The binder covers a mostly helical face of an HPt domain-containing protein from the Bacteria candidate phyla. Acidic side chains line one stretch of this face, beside a patch of leucines and aromatic rings and a neighbouring helix rich in small residues. The binder is a nanobody, numbered sequentially along its chain rather than by an antibody scheme. All structures and binding effects described here come from computer prediction, not from laboratory measurement.

Target sequence: MNDQALVLDMKDLLRNAGDDRELLDELADTFVEEVPGWIGRLRAAVSSGDTGETFSVAHSLNGAVAFFKAAAVQRAAAELEAMGLAARLDGAPERLDRLEAHLRELVEVLRAAPWRR

Starting nanobody: EVQLVESGGGLVQAGDSLRLSCTASGRTDNIGMTAWFRQAPGKEREFVSVIRLDSGSTDYADSVRGRFSISADSAKNTVYLQMNSLKPEDTAVYYCAVSYFKRLKRPYAPQVYQHWGQGTQVTVSS

Predicted starting complex, target first:
């Protein structure tokens, strides 16, 4: 599998928001504001071996990011979700590092998105 | 995954009251908002009410404001919609939906909700 750079289809996202640019702006801003909290909770859960919390946070993150169709983020979150569900966290810190990197890229893309100007 | 089950629908007469319940199961600890939508035959699904679980703050569609009341019982993972002074135009399938976003200024769009119940029928006869 390759680690492709995050690419968002901005016309598709606007269409998914019902052509409501203000809604799309709000979703992007809200997501950007919540990312540090998701990362912090997820890293704490992985560090302490809390598989239930790992599953719960990864699940909610995957659900929230699905609107943006950010496949790399979704795949990375789903891996941690599955690990939490299976109660096996071997390799989870490395997967969390990849998730965080994908999230930082998504945050940058959302902040720079053309529809926001 | 989160599962949502609505209950409490039925056939009533205009002026009657009903209380709908939406019980969440599964991984519920990160639900930020729970909303009710409704869909009448031949119409688009429309927003009814929302509660933000972190603060308890609520909002309502203008068509139901003053008649409907949304509330939550976190111990039971259940959100209620109390519907008073029902009118025939309230006839619809009522759906509950949840969002992992904790706060949005515009919680009215179905697109911001990630999980939906199967719906419960409310029929109000004159």
């Amino acid at each position: 599998m390759n680690d492709q750079a995050l690419v968002l289809d901005m016309k598709d996202l606007l269409r998914n928001a019902g052509d409501d640019r203000e809604l799309l702006d709000e979703l992007a801003d809200t997501f950007v504001e919540e990312v540090p909290g998701w990362i912090g909770r997820l890293r704490a859960a992985v560090s302490s071996g809390d598989t239930g919390e790992t599953f719960s946070v990864a699940h909610s993150l995957n659900g929230a990011v699905a609107f943006f169709k950010a496949a790399a983020v979704q795949r990375a979150a789903a891996e941690l979700e599955a690990m939490g569900l299976a109660a096996r966290l071997d390799g989870a810190p490395e997967r969390l590092d990849r998730l965080e990197a994908h999230l930082r890229e998504l945050v940058e893309v959302l902040r720079a998105a053309p529809w926001r100007r | 995954e989160v599962q949502l089950v609505e209950s409490g629908g039925g056939l009533v007469q205009a002026g009657d009251s009903l209380r709908l319940s939406c019980t969440a199961s599964g991984r519920t600890d990160n639900i930020g908002m729970t909303a009710w939508f409704r869909q009448a035959p031949g119409k688009e699904r429309e927003f009814v009410s929302v509660i933000r679980l972190d603060s308890g703050s609520t909002d309502y569609a203008d068509s139901v404001r003053g008649r409907f009341s949304i509330s939550a019982d976190s111990a039971k993972n259940t959100v209620y919609l109390q519907m008073n002074s029902l009118k025939p135009e309230d006839t619809a399938v009522y759906y509950c939906a949840v969002s992992y976003f904790k706060r949005l200024k515009r919680p009215y769009a179905p697109q911001v909700y990630q999980h939906w119940g199967q719906g419960t029928q409310v029929t109000v006869s004159s």

At the outset, CDR3 does most of the touching. Its F101, L104 and V112 gather around target L27, its backbone hydrogen-bonds to target E26 and E34, and its Y100 rests on target S60 and G63. CDR1 meets the target around S56. Every substitution below is in the binder, and each variant is compared with the parent, the best design so far.

Is a variant with D29L and N30P likely to gain or lose affinity? It is predicted to gain, and becomes the parent. In CDR1, D29 hydrogen-bonded to target S56 but sat near the like-charged target E53; leucine makes no lasting contact. Proline gives up N30's hydrogen bonds to target R41, S56 and S60, and only grazes S60. Meanwhile, binder Y100 reaches target A64. Relief of charge repulsion may outweigh the lost bonds, though the two substitutions cannot be separated.

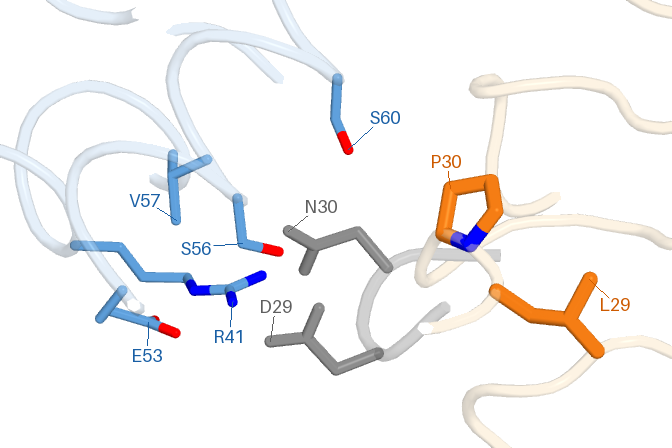
N30P and D29L near target R41, E53, S56 and S60, with old side chains gray, new ones orange and target residues blue. Here and below, any dashes link polar atoms that lie close in one sampled model; the description keeps to bonds found in a majority of the models.

Do P30N and F101L improve, impair or maintain binding? They likely improve it, and both are carried forward. The restored asparagine hydrogen-bonds to target R41 and, through its backbone, to S60. In CDR3, F101 lay against target L27, T30 and F31; leucine leaves L27 but adds E34, W38 and A64. A branched hydrophobic side chain may fit this hollow better than a flat ring, but the recovered hydrogen bonds could matter too.

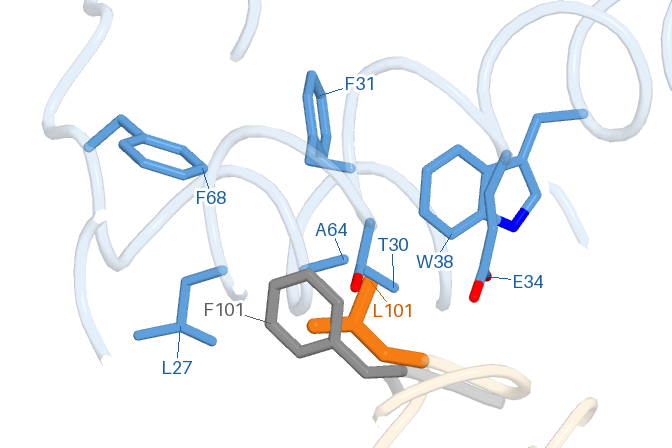
F101L among target L27, T30, F31, E34, W38 and A64.

What do R103N and Q111E, both in CDR3, do to binding? They are predicted to impair it, so the parent stays. Binder position 103 keeps its backbone hydrogen bond to target E34. Q111 touched target A17 and L23, whereas glutamate retains only A17. The pair also makes the loop less positive beside an acidic surface, which may contribute.

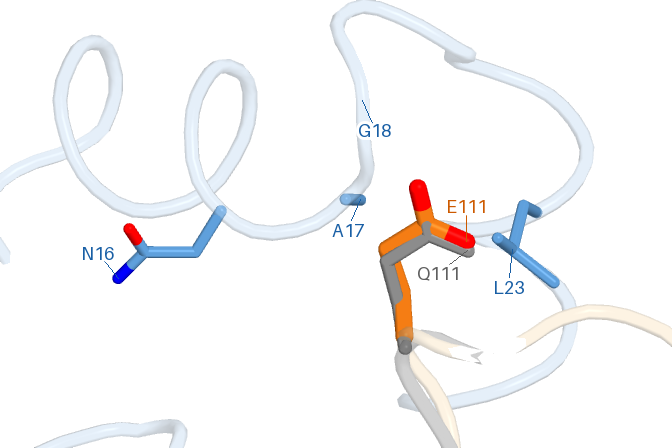
Q111E beside target N16, A17, G18 and L23.

Is binding impaired by T28S, Y100S, R103E and A109V? Yes, severely in the prediction, and none is kept. Binder Y100 hydrogen-bonded to target H59 and spread across H59, S60, G63 and A64; serine reaches only S60. Glutamate at 103 loses the backbone bond to target E34 and brings acid near acid. Binder position 28 still only brushes the target, and 109 still touches target L23. The lost ring and the reversed charge are the likeliest causes.

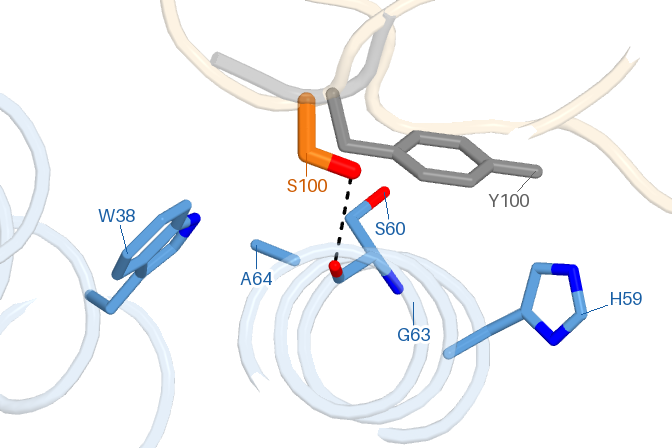
Y100S with target W38, H59, S60, G63 and A64.

Do R27V, N30K and Q114Y make the binder stickier? No, it is modelled as far less sticky, and the parent stands. Binder position 27 shifts from target F55 to H59. In CDR3, tyrosine at 114 covers target G63, A64 and F67, where glutamine only skimmed G63. But lysine loses N30's bonds to target R41 and S60, perhaps repelled by the arginine, and binder K102 loses its backbone bond to target E34. Added surface contact evidently does not guarantee a better design.

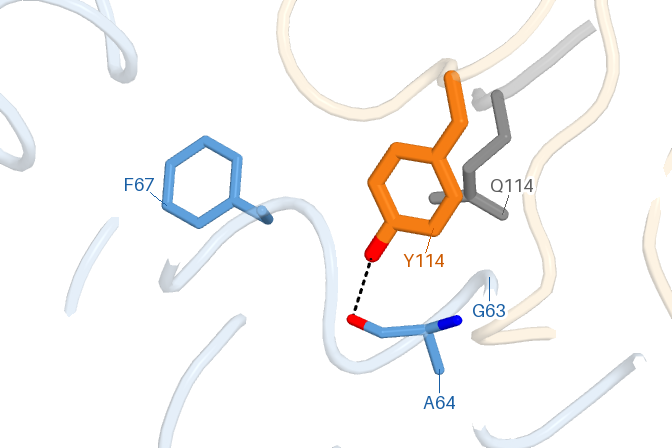
Q114Y beside target G63, A64 and F67.

Would you call R27L with Q111E a gain or a loss? The prediction is a loss, and the pair is dropped. Binder R27 leaned on target F55, while leucine merely brushes H59. Glutamate at 111 again keeps target A17 without L23, and binder L101 slips off target A64. Slightly thinner packing in several places may add up.

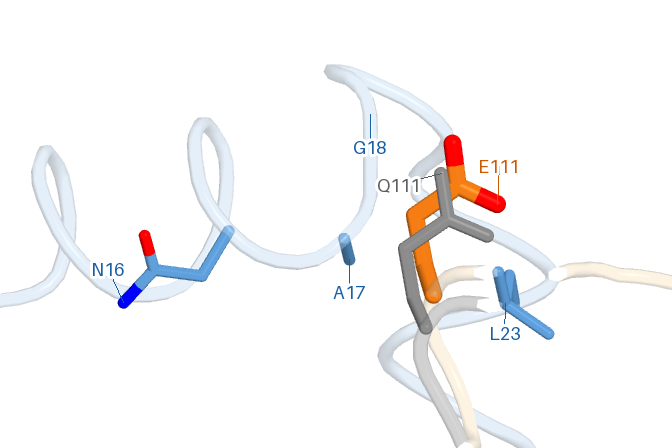
Q111E near target N16, A17, G18 and L23.

Are Q111E and Q114G likely to raise or lower affinity? Probably neither; predicted affinity holds, and the parent is retained. Glutamate once more lets go of target L23, glycine gives up a faint touch on target G63, and binder T28 gains a backbone bond to target S56. Losing that L23 contact is therefore not always accompanied by a penalty.

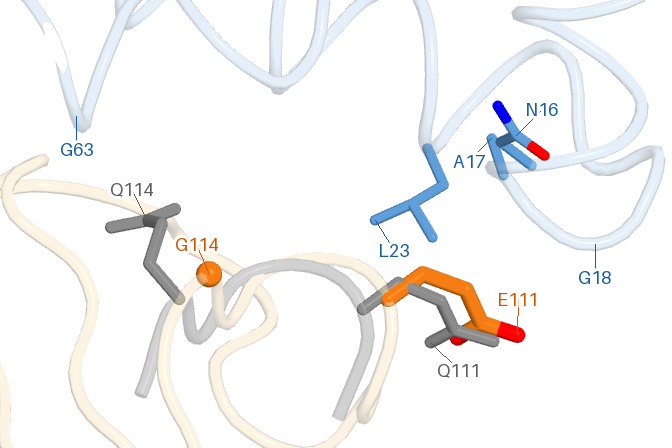
Q111E and Q114G with target N16, A17, L23 and G63.

Do L29F, N30Y and L101D improve, impair or maintain binding? They likely impair it greatly and are discarded. The variant has no reliably modelled position on the target, so only the old contacts can guide us. Binder L29 now lies against target H59 in the parent, N30 bonds to target R41 and S60, and L101 sits among target F31, E34 and W38. Aspartate there would bury a charge beside a glutamate, though the two bulky CDR1 rings may also interfere.

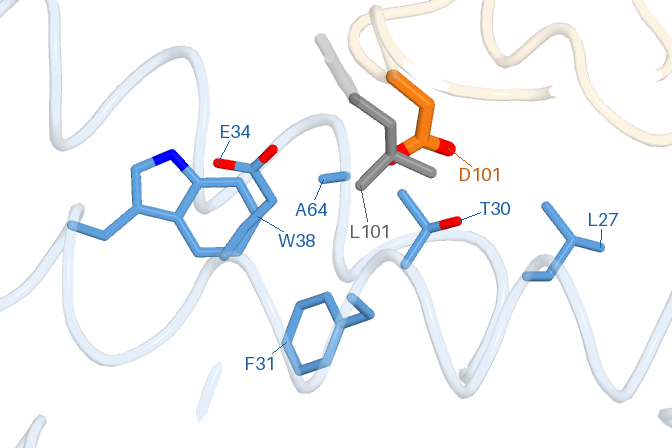
L101D with target T30, F31, E34, W38 and A64.

What happens to binding with R27L, L29S, S99L and Q111E? It is predicted to strengthen, and all four enter the parent. This time leucine at 27 keeps the contact with target F55. Serine at 29 leaves target H59, which binder framework residue V2 now touches. Glutamate at 111 trades target A17 and L23 for glancing contacts with N16 and F67, and CDR3 position 99 has no stable target contact before or after. The contacts do not readily explain the gain. Since R27L and Q111E lost as a pair on the same parent, L29S, S99L or both make the difference, perhaps by reshaping the loops.

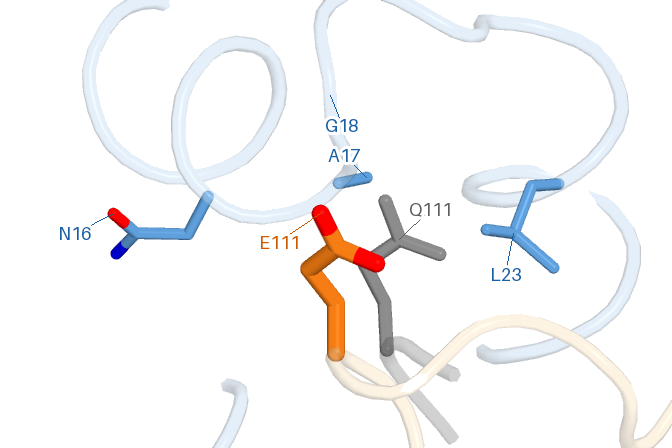
Q111E alongside target N16, A17, G18 and L23.

Is binding impaired by Y100R and L104Y? Yes, it is computed to be far worse, with no dependable placement of the binder, and the parent stays. Y100 covered the target helix from H59 to A64, and L104 nestled against target E26, L27 and T30. Arginine may be a poor substitute for a ring on that flat patch, and tyrosine may be too large for the leucine's place.

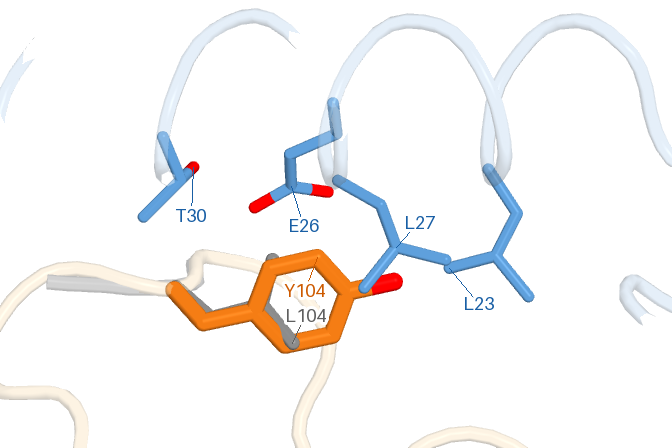
L104Y near target L23, E26, L27 and T30, with the variant laid onto the earlier design's pose.

Do Y100K and L104F make the binder stickier? No, far less sticky by prediction, and again the variant is rejected without a trustworthy pose. Phenylalanine lacks tyrosine's hydroxyl but is still bulkier than leucine, and lysine offers no ring to lay over target G63 and A64. Both positions change together again, so either could be responsible.

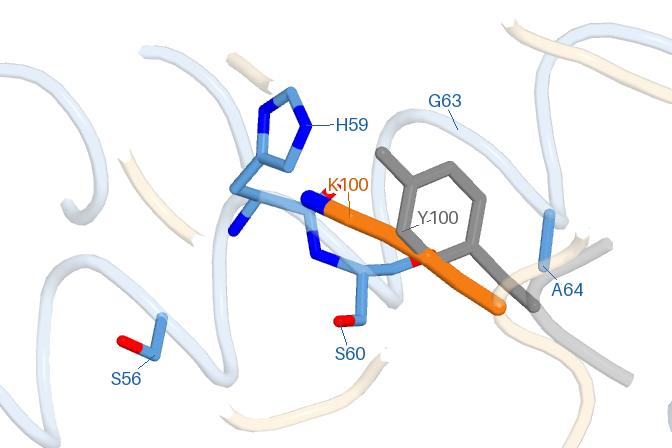
Y100K near target H59, S60, G63 and A64, with the variant laid onto the earlier design's pose.

Are T34M, R103N and Q114G a gain or a loss? Seemingly a gain in predicted binding, and this becomes the parent. Binder R103 had by now formed a salt bridge with target E33. Asparagine surrenders it, but keeps the backbone bond to target E34 and adds another hydrogen bond there. Glycine at 114 leaves target G63, and binder position 34, in CDR1, stays off the interface. Binder N30 regains its bonds to target R41 and S60. The extra hydrogen bonds may help, but R103N also appeared in a weaker variant, so its value may depend on its companions.

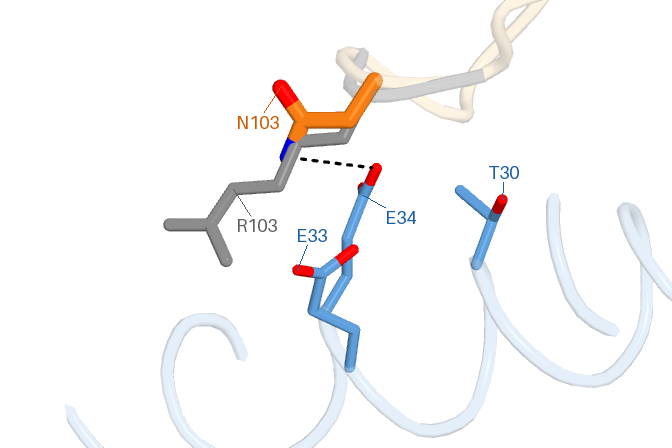
R103N beside target T30, E33 and E34.

Is a variant with N30S and L104E likely to gain or lose affinity? It is expected to lose a great deal, and is set aside. Serine keeps the backbone bond to target S60 but loses those to R41 and S56. Glutamate replaces L104's hydrophobic packing with a negative charge beside target E26, and binder R106 loses both its salt bridge and its backbone bond to that residue. Repulsion plausibly loosens this stretch of CDR3, with the weakened CDR1 adding to the harm.

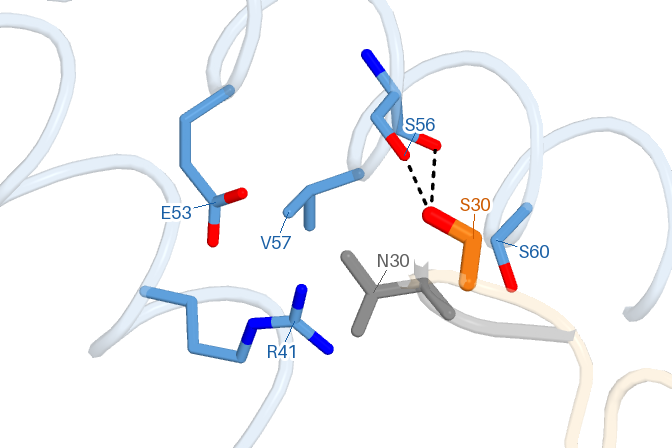
N30S with target R41, E53, S56, V57 and S60.

Do N103H and K105H improve, impair or maintain binding? They likely maintain it, and the parent is unchanged. The histidines preserve the backbone bonds to target E34 and E26, respectively, and each rests against its glutamate. The extra bond from N103 disappears, as does binder L104's contact with target T30. Bonds made by the backbone can survive a change of side chain, which may explain the tolerance.

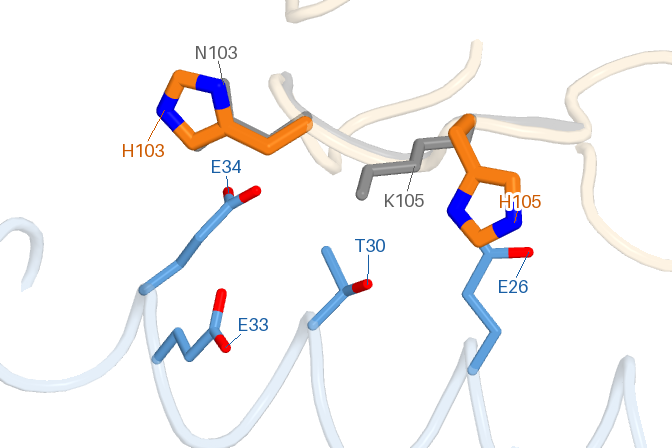
N103H and K105H beside target E26, T30, E33 and E34.

What do S29F and R52N do to binding? They leave it about the same in the prediction and are not adopted. Phenylalanine loses the hydrogen bond that S29 now makes to target S56, and CDR2 position 52 has no lasting target contact either way. Binder N30 loses its bonds to target R41 and S60, while binder I31 settles against S60, perhaps compensating.

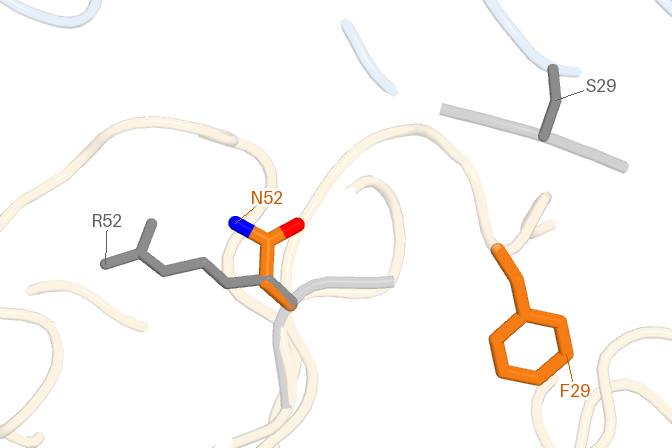
S29F and R52N, with the old binder laid onto the new pose and no target residue close enough to draw.

The best design overall carries R27L, D29S, T34M, S99L, F101L, R103N, Q111E and Q114G. It is predicted to bind far better than the starting nanobody, with a confidently modelled interface.

Final nanobody: EVQLVESGGGLVQAGDSLRLSCTASGLTSNIGMMAWFRQAPGKEREFVSVIRLDSGSTDYADSVRGRFSISADSAKNTVYLQMNSLKPEDTAVYYCAVLYLKNLKRPYAPEVYGHWGQGTQVTVSS

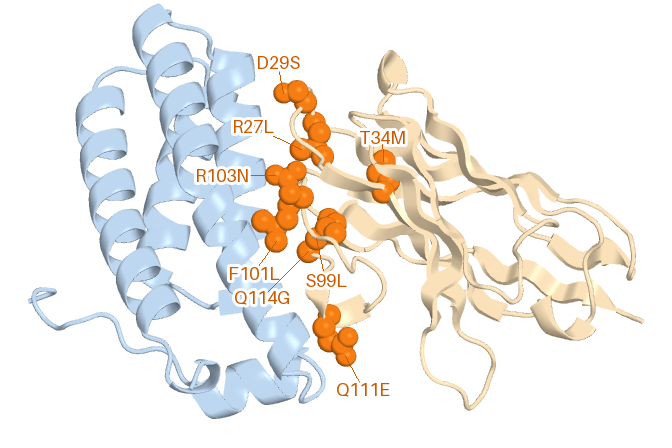
The final complex, with the target pale blue, the binder pale orange and side chains that differ from the start as orange spheres.

What, then, does this target want? The predictions favor a CDR3 with tyrosine at 100 over target H59 to A64, leucine at 101 against target F31 and W38, and leucine at 104 beside target L27, supported by V112. Binder residues 102, 103, 105 and 106 hold target E34 and E26 through backbone hydrogen bonds, with R106 adding a salt bridge. Positions 103 and 105 accept some variety in polar side chains. In CDR1, the predictions favor asparagine at 30, reaching target R41, S56 and S60, although its bonds are not indispensable. Position 29 is more permissive, and the improved designs all lack its original acid.

The predictions disfavor acidic side chains at binder 101, 103 and 104, near the target's glutamates, as well as rings at 104, serine or a positive charge at 100, and lysine, tyrosine or serine at 30. Each appeared only alongside other substitutions, so these warnings are inferences from the combinations tried.